The target is VP5: MNVFVYSMRDIKSDFMAPTYSSNDAVAMRNFESAIEQSHDVLFTHRSDFQLFRIGSFDTDTGVLTPEKLPVLIKDGKDVVG

The starting nanobody, numbered sequentially along its chain: DVQLVESGGGLVQPGGSLRLSCAASGFTSNPGSMGWFRQAPGKEREFIGAINVDVGLKYYAISERGRFTISRDNSKNTLYLQMNSLRPEDTAVYYCAAAFFLFGLVDSASNWAYWGQGTLVTVSS

Modelled complex:
């Protein structure tokens, strides 16, 4: 199956180790929930964090296909709640 | 409140089997990942395995080499760990963990935001 690859970026440091989601909507919801339910820097400094889609991965063939450029999916500053 | 509660631990003889459960509650949406760790006395917390809840990809530490199986019941929001061919060195407190977005390595305990209280497994004759 084809899954998408996402990385959270801390604008004060780096792109973090990537993870998988089936689509942008699921990745965005998980990112928002991580911020909303955080007890630390993700909640208090959410404007420092951004969610990017960086590619796709085929779990049957092992082929990783990068995005031409990282695609901004959600900015932490826009997470309400 | 987010809460993870492990159960199913106990005393088991070498070669035996045990199935652990982790009930998850208080999540506004399904967590992105769930996993199992264990901690033996005097040792650091050790990764056992994890599941990416959305895509169903599973990850296992090489040390268990097919003896342990992770599964999840999405309708009950419950994570399971089936442990077979248990050995005395499997004696540990077993912890369930979860994260909405796992933005680091799956086998590093510091990348998991939520933890249960643990359930003790003792393997001895």
């Amino acid at each position: 199956m084809n899954v998408f690859v996402y990385s959270m970026r801390d604008i004060k440091s780096d792109f973090m180790a990537p993870t998988y989601s089936s689509n942008d909507a699921v990745a965005m919801r998980n990112f928002e929930s991580a911020i909303e339910q955080s007890h630390d820097v993700l909640f208090t400094h959410r404007s420092d964090f951004q969610l990017f889609r960086i590619g796709s991965f085929d779990t049957d063939t092992g082929v990783l296909t990068p995005e031409k450029l990282p695609v901004l999916i959600k900015d932490g500053k826009d997470v309400v709640g | 409140d987010v809460q993870l509660v492990e159960s199913g631990g106990g005393l088991v003889q070498p070669g035996g089997s045990l199935r652990l459960s982790c009930a998850a509650s208080g999540f506004t949406s399904n967590p992105g990942s769930m996993g199992w760790f264990r901690q033996a006395p005097g040792k650091e917390r050790e990764f056992i395995g994890a599941i990416n809840v959305d895509v169903g990809l599973k990850y296992y530490a090489i040390s268990e080499r097919g003896r342990f199986t992770i599964s999840r019941d999405n309708s009950k929001n419950t994570l399971y760990l089936q442990m077979n061919s248990l050995r005395p060195e499997d004696t540990a407190v077993y912890y369930c963990a979860a994260a909405f977005f796992l933005f680091g390595l799956v086998d590093s305990a510091s990348n998991w935001a939520y933890w249960g209280q643990g359930t003790l497994v003792t393997v001895s004759s």

All structures and binding effects described here are computed, not measured.

## Step 1: D54→E

With the replacement D54→E in the binder's CDR2, predicted affinity decreases. In the parent, the best design so far, D54 hydrogen-bonds to the backbone and side chain of target S22 and rests against V26. Glutamate cannot be placed reliably. It keeps the charge, so its extra length probably spoils a close polar fit.

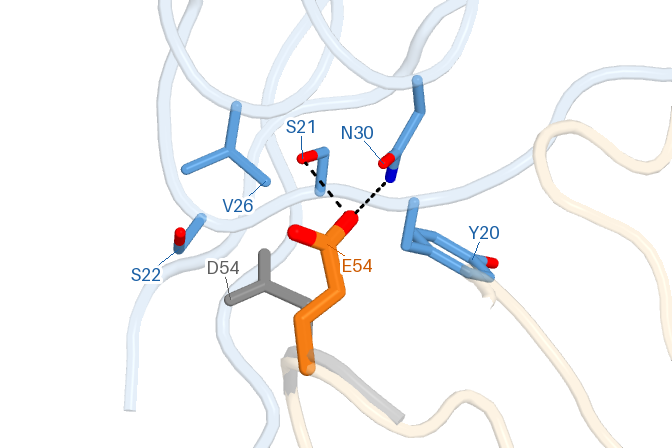
D54→E, with the old side chain in gray, the new one in orange, and target residues including S22 and V26 in blue. Throughout, dashed lines are the polar contacts of just the one model drawn; only those that persist from model to model count as bonds in the text.

## Step 2: N52→R and G104→Y

Combining N52→R in CDR2 with G104→Y in CDR3 is predicted to diminish binding greatly. The parent's N52 hydrogen-bonds to the backbone of target Y20, while G104 grazes target A17. The variant has no trustworthy pose. Both replacements add considerable bulk, and either could crowd the interface.

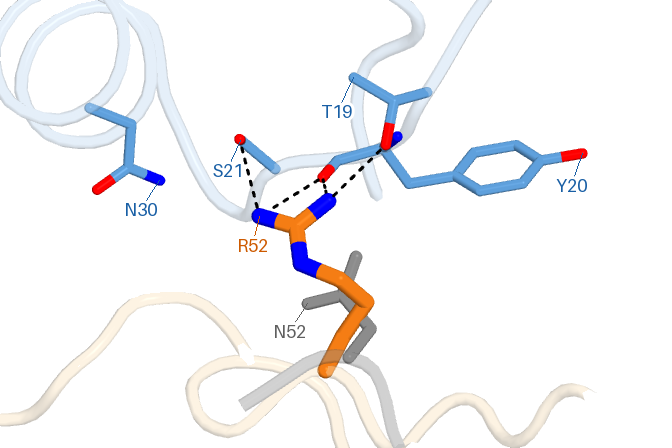
N52→R beside target T19, Y20, S21 and N30.

## Step 3: T28→H and Y59→V

T28→H in CDR1 and Y59→V in CDR2 leave predicted affinity about level, and the parent stays. The hydrogen bond from T28 to target Q37 gives way to a faint histidine contact, and valine loses the light touch of Y59 on target Y20. Neither original contact seems to contribute much.

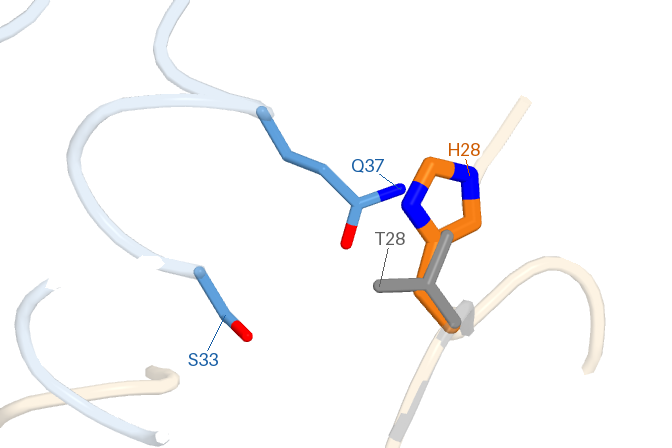
T28→H near target S33 and Q37.

## Step 4: F101→Y and F103→L

After F101→Y and F103→L in CDR3, the modelled interface is about as good as before, and neither is kept. F101 sits among target T19, N30, F31 and L51. Tyrosine exchanges the F31 contact for M8 and hydrogen-bonds to T19 and the M8 backbone. Leucine at 103 meets target M8, M16 and L42, as phenylalanine does. The new bonds may only repay the cost of burying a hydroxyl, or the replacements may offset each other.

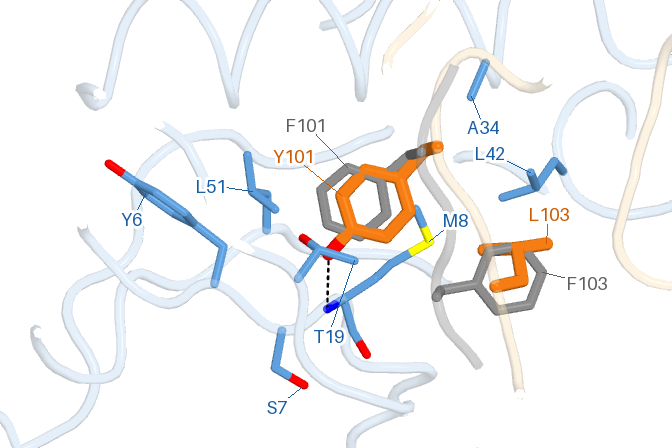
F101→Y and F103→L among target residues including M8, T19, L42 and L51.

## Step 5: L57→F

The CDR2 replacement L57→F is predicted to boost binding and is carried forward. Leucine lies against target Y20 and T59; phenylalanine keeps these neighbours and also reaches V3 and the target's own F57. The broader ring appears to cover this largely hydrophobic, partly aromatic patch more completely.

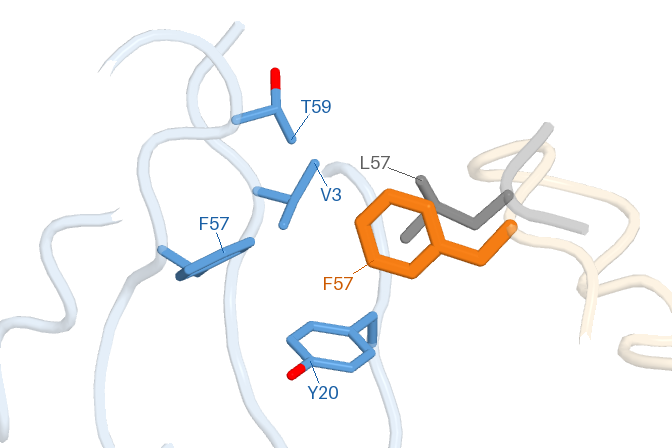
Binder L57→F against target V3, Y20, F57 and T59.

## Step 6: N52→D and V53→P

When CDR2 takes N52→D and V53→P, the modelled interface deteriorates sharply. The parent's N52 bonds to the backbone of target Y20, whereas V53 has no consistent target contact. No reliable pose emerges to explain the result. Aspartate lacks the hydrogen-bond donor of asparagine, and proline could distort the loop, so either may be responsible.

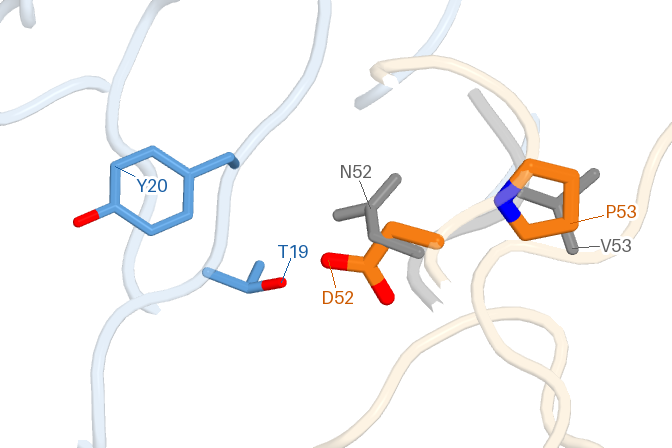
N52→D and V53→P with target T19 and Y20.

## Step 7: F57→Y

Making F57→Y in the binder's CDR2 decreases predicted affinity. Tyrosine still leans on target Y20 but loses target V3, F57 and T59. The only chemical addition is a hydroxyl, which suggests that the patch has little room or no suitable partner for a polar group at the ring's tip.

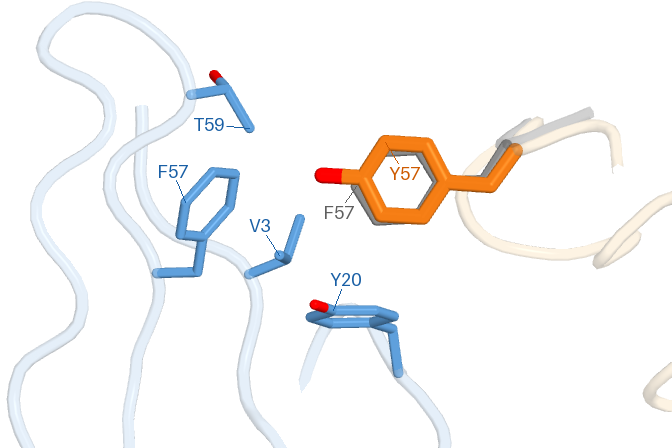
Binder F57→Y with target V3, Y20, F57 and T59.

## Step 8: S29→Q and F100→Y

With S29→Q in CDR1 and F100→Y in CDR3, the modelled interface improves, and both enter the parent. Serine only brushes target R29 and S33, while the longer glutamine lies against both and hydrogen-bonds to R29 and N30. Y100 retains the ring's contacts with target S33, A34 and Q37, and binder L105 settles onto target A17. The contacts point to glutamine's reach as a likely cause, but the pair does not isolate it.

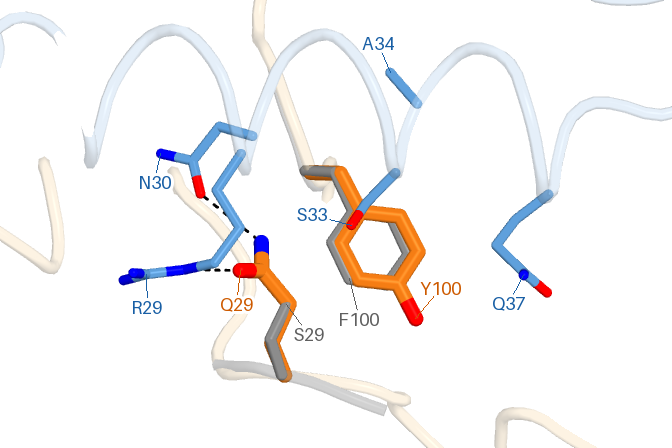
S29→Q and F100→Y along target R29, N30, S33, A34 and Q37.

## Step 9: Y100→N and G104→S

Y100→N and G104→S, both in CDR3, bring a large decrease in predicted affinity. Asparagine meets target S33 and A34 but no longer Q37, and binder Q29 also loses its packing against S33. Serine at 104 skims target A17, much as glycine does. Removing the ring from the target helix is the more visible change, although the loop may also depend on glycine's flexibility.

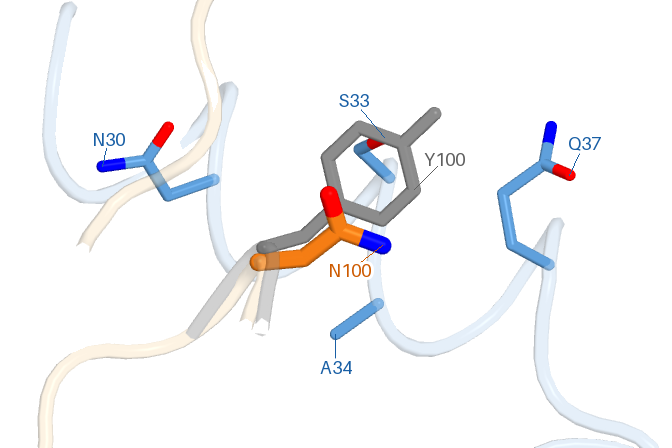
Y100→N beside target N30, S33, A34 and Q37.

## Step 10: Q29→H and L105→G

Pairing Q29→H in CDR1 with L105→G in CDR3 increases predicted affinity, and this variant becomes the parent. Histidine gives up glutamine's hydrogen bonds to target R29 and N30, lies across R29, N30 and S33, and bonds to S33. Glycine retains only a trace of leucine's contact with target A17. The histidine ring may fit the helix better, or glycine may relax CDR3; their shares are unresolved.

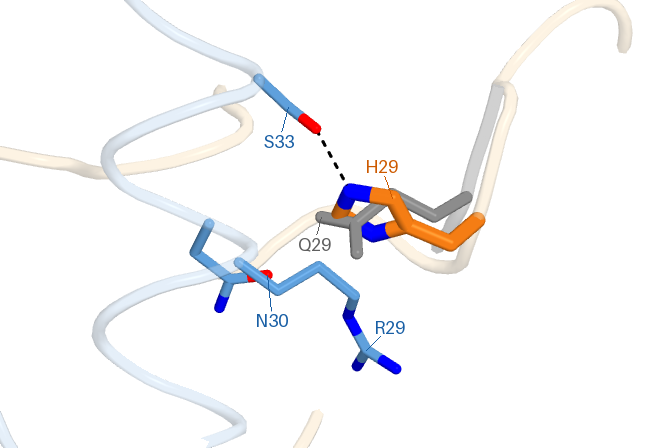
Q29→H against target R29, N30 and S33.

## Step 11: G32→L and F101→R

On introducing G32→L in CDR1 and F101→R in CDR3, the modelled interface deteriorates severely. Arginine hydrogen-bonds to target T19 but loses the ring's packing among T19, N30, F31 and L51. Position 32 goes from grazing target N30 to pressing on T19. Binder D54 and Y114 gain contact with target S22 and Q37, respectively, while H29 loses packing against S33. A charge in a partly hydrophobic pocket is a plausible cost, and leucine's bulk may add to it.

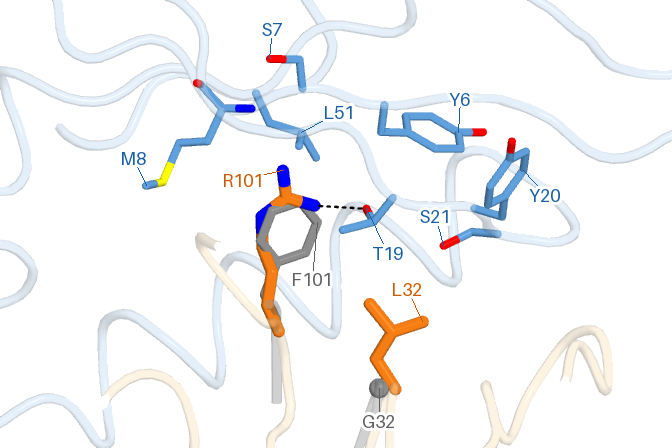
G32→L and F101→R among target residues including M8, T19, Y20 and L51.

## Step 12: Y59→F and Y100→V

Together, Y59→F in CDR2 and Y100→V in CDR3 are predicted to diminish binding greatly. Position 59 loses its slight contact with target Y20. Valine keeps target S33 and A34 but trades Q37 for N30. Packing also lapses between binder H29 and target N30 and S33, and between binder D54 and target V26. Since step 3 tolerates a change at 59, the missing ring at 100 is the likelier cause.

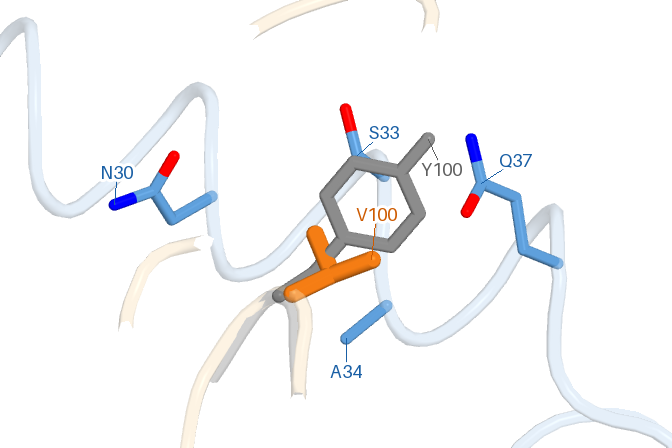
Y100→V with target N30, S33, A34 and Q37.

## Step 13: Y100→R

With Y100→R alone in CDR3, predicted affinity decreases steeply. Arginine reaches target S33, A34 and Q37 just as tyrosine does, yet binder H29 loses its packing against target N30 and S33. Reaching the same residues is evidently insufficient. A flat, uncharged ring may both cover the helix and help hold H29 against it.

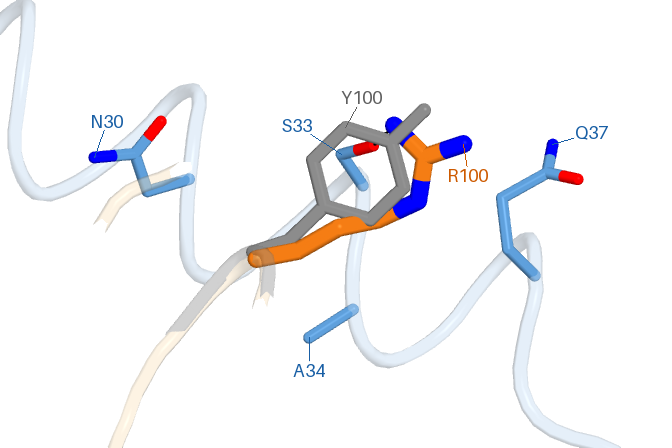
Y100→R alongside target N30, S33, A34 and Q37.

## Step 14: F101→R and Y114→L

The CDR3 pair F101→R and Y114→L is predicted to diminish binding by a wide margin. Arginine lies against target T19 and hydrogen-bonds to it and to the Y6 backbone, but loses N30, F31 and L51. Position 114 is marginal to target Q37 either way. Binder D54 gains packing against target S22, and H29 loses it against S33. Read with step 11, this suggests that arginine's polar bonds cannot replace the ring, although F101→R is not isolated in either.

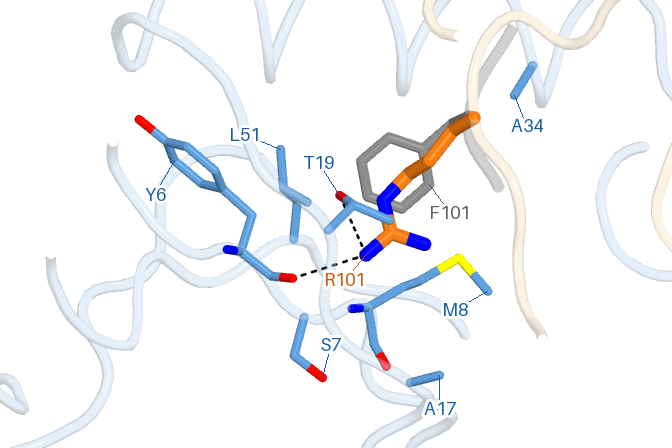
F101→R among target residues including Y6, M8, T19 and L51.

## Step 15: N52→D and Y100→F

Under N52→D in CDR2 and Y100→F in CDR3, the modelled interface deteriorates. Aspartate loses the bond to the backbone of target Y20 and only skirts T19 and Y20. Phenylalanine preserves the contacts with target S33, A34 and Q37, and binder Y114 gains a hydrogen bond to Q37. The lost amide at 52 is the clearer explanation, though a role for the tyrosine hydroxyl cannot be excluded.

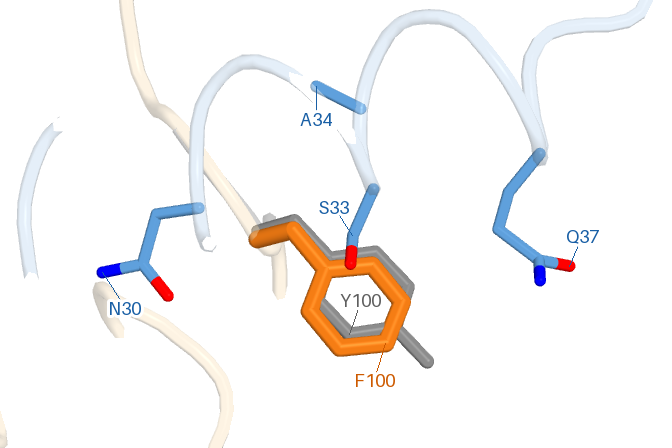
Y100→F next to target N30, S33, A34 and Q37.

## Step 16: N52→D and F57→L

N52→D with F57→L, both in CDR2, decreases predicted affinity. Aspartate again forfeits the bond to the target Y20 backbone. Leucine holds target Y20 and T59 but falls short of target V3 and F57. That undoes the gain of step 5, so the separate cost of aspartate is uncertain.

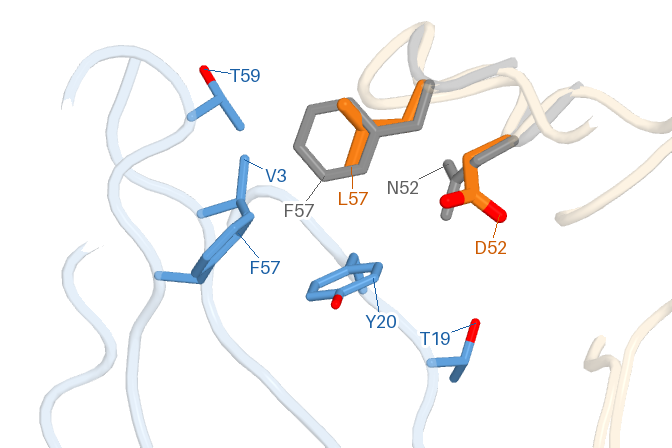
Binder N52→D and F57→L with target V3, T19, Y20, F57 and T59.

## Step 17: H29→D and F103→L

A variant with H29→D in CDR1 and F103→L in CDR3 shows a decrease in predicted affinity. Aspartate forms a salt bridge with target R29 but abandons N30 and S33. Leucine keeps target M8, M16 and L42, and binder F101 gains contact with M8. Because F103→L also belongs to the neutral pair in step 4, the likelier reading is that a salt bridge does not repay histidine's broader hold on the helix.

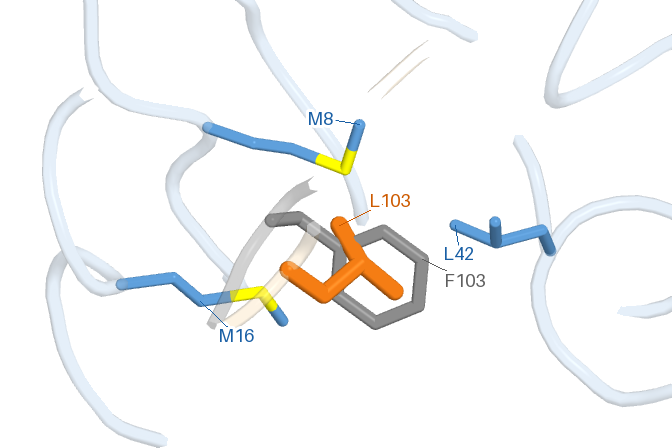
F103→L against target M8, M16 and L42.

## Step 18: F57→I and G104→D

Following F57→I in CDR2 and G104→D in CDR3, the modelled interface deteriorates. Isoleucine retains target Y20 but loses target V3, F57 and T59, suggesting that this patch calls for a particular shape as well as hydrophobicity. Aspartate at 104 adds a faint contact with target M16 to glycine's with A17, and its charge could also carry a cost.

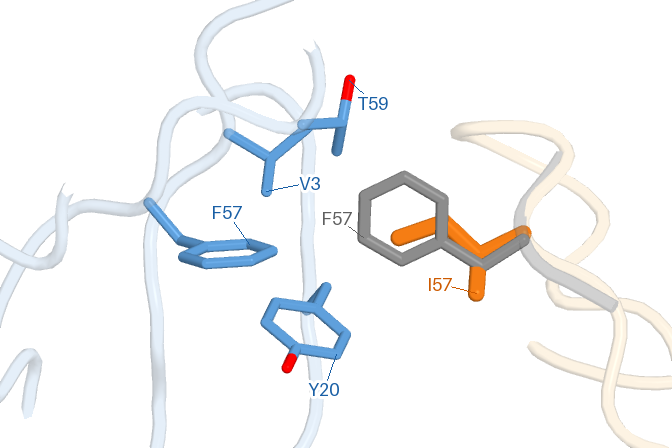
Binder F57→I near target V3, Y20, F57 and T59.

## The resulting design

The best design overall comes from step 10 and carries S29→H, L57→F, F100→Y and L105→G relative to the start. Its predicted affinity is far higher than the start's, and its interface is modelled with moderate confidence.

Its sequence is: DVQLVESGGGLVQPGGSLRLSCAASGFTHNPGSMGWFRQAPGKEREFIGAINVDVGFKYYAISERGRFTISRDNSKNTLYLQMNSLRPEDTAVYYCAAAYFLFGGVDSASNWAYWGQGTLVTVSS

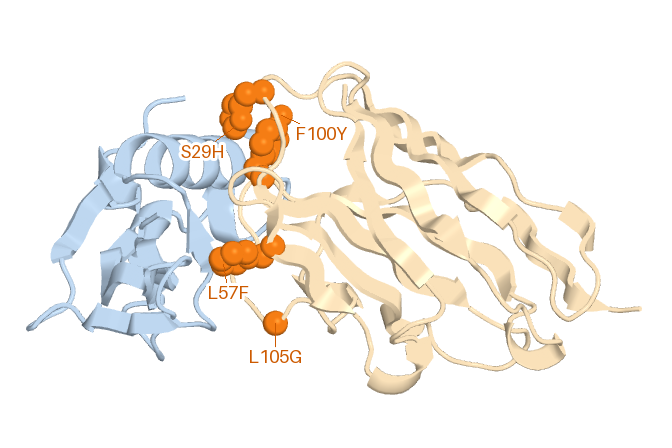
The whole final complex, with VP5 in pale blue, the binder in pale orange, and side chains that differ from the start as orange spheres.

## What VP5 wants from a binder

The predictions favor uncharged rings at the main packing sites. Binder position 57 does best with phenylalanine, which spans target V3, Y20, F57 and T59; leucine, isoleucine and tyrosine all cover less. Along the target helix from R29 to Q37, they favor histidine at binder 29 and an aromatic residue at 100, with tyrosine's advantage over phenylalanine unresolved. Binder F101 fills the site lined by target T19, N30, F31 and L51, while F103 covers M8, M16 and L42. Tyrosine at 101 and leucine at 103 are tolerated together.

In CDR2, the predictions favor short polar side chains that bond to the target backbone: N52 to target Y20, and D54 to target S22. Binder V55 adds a nonpolar contact with target V3, Y20 and S21, though it is never varied. Binder positions 28 and 59 appear more permissive, and 105 accepts glycine.

The computed results argue against lengthening D54, replacing N52 with a charged residue, shrinking position 100, or putting arginine at 100 or 101. Keeping G32 and G104 and avoiding proline at 53 is also prudent, although much of this evidence comes from paired replacements. Across the series, the predictions favor preserving well-fitted rings over trading them for a new hydrogen bond or salt bridge.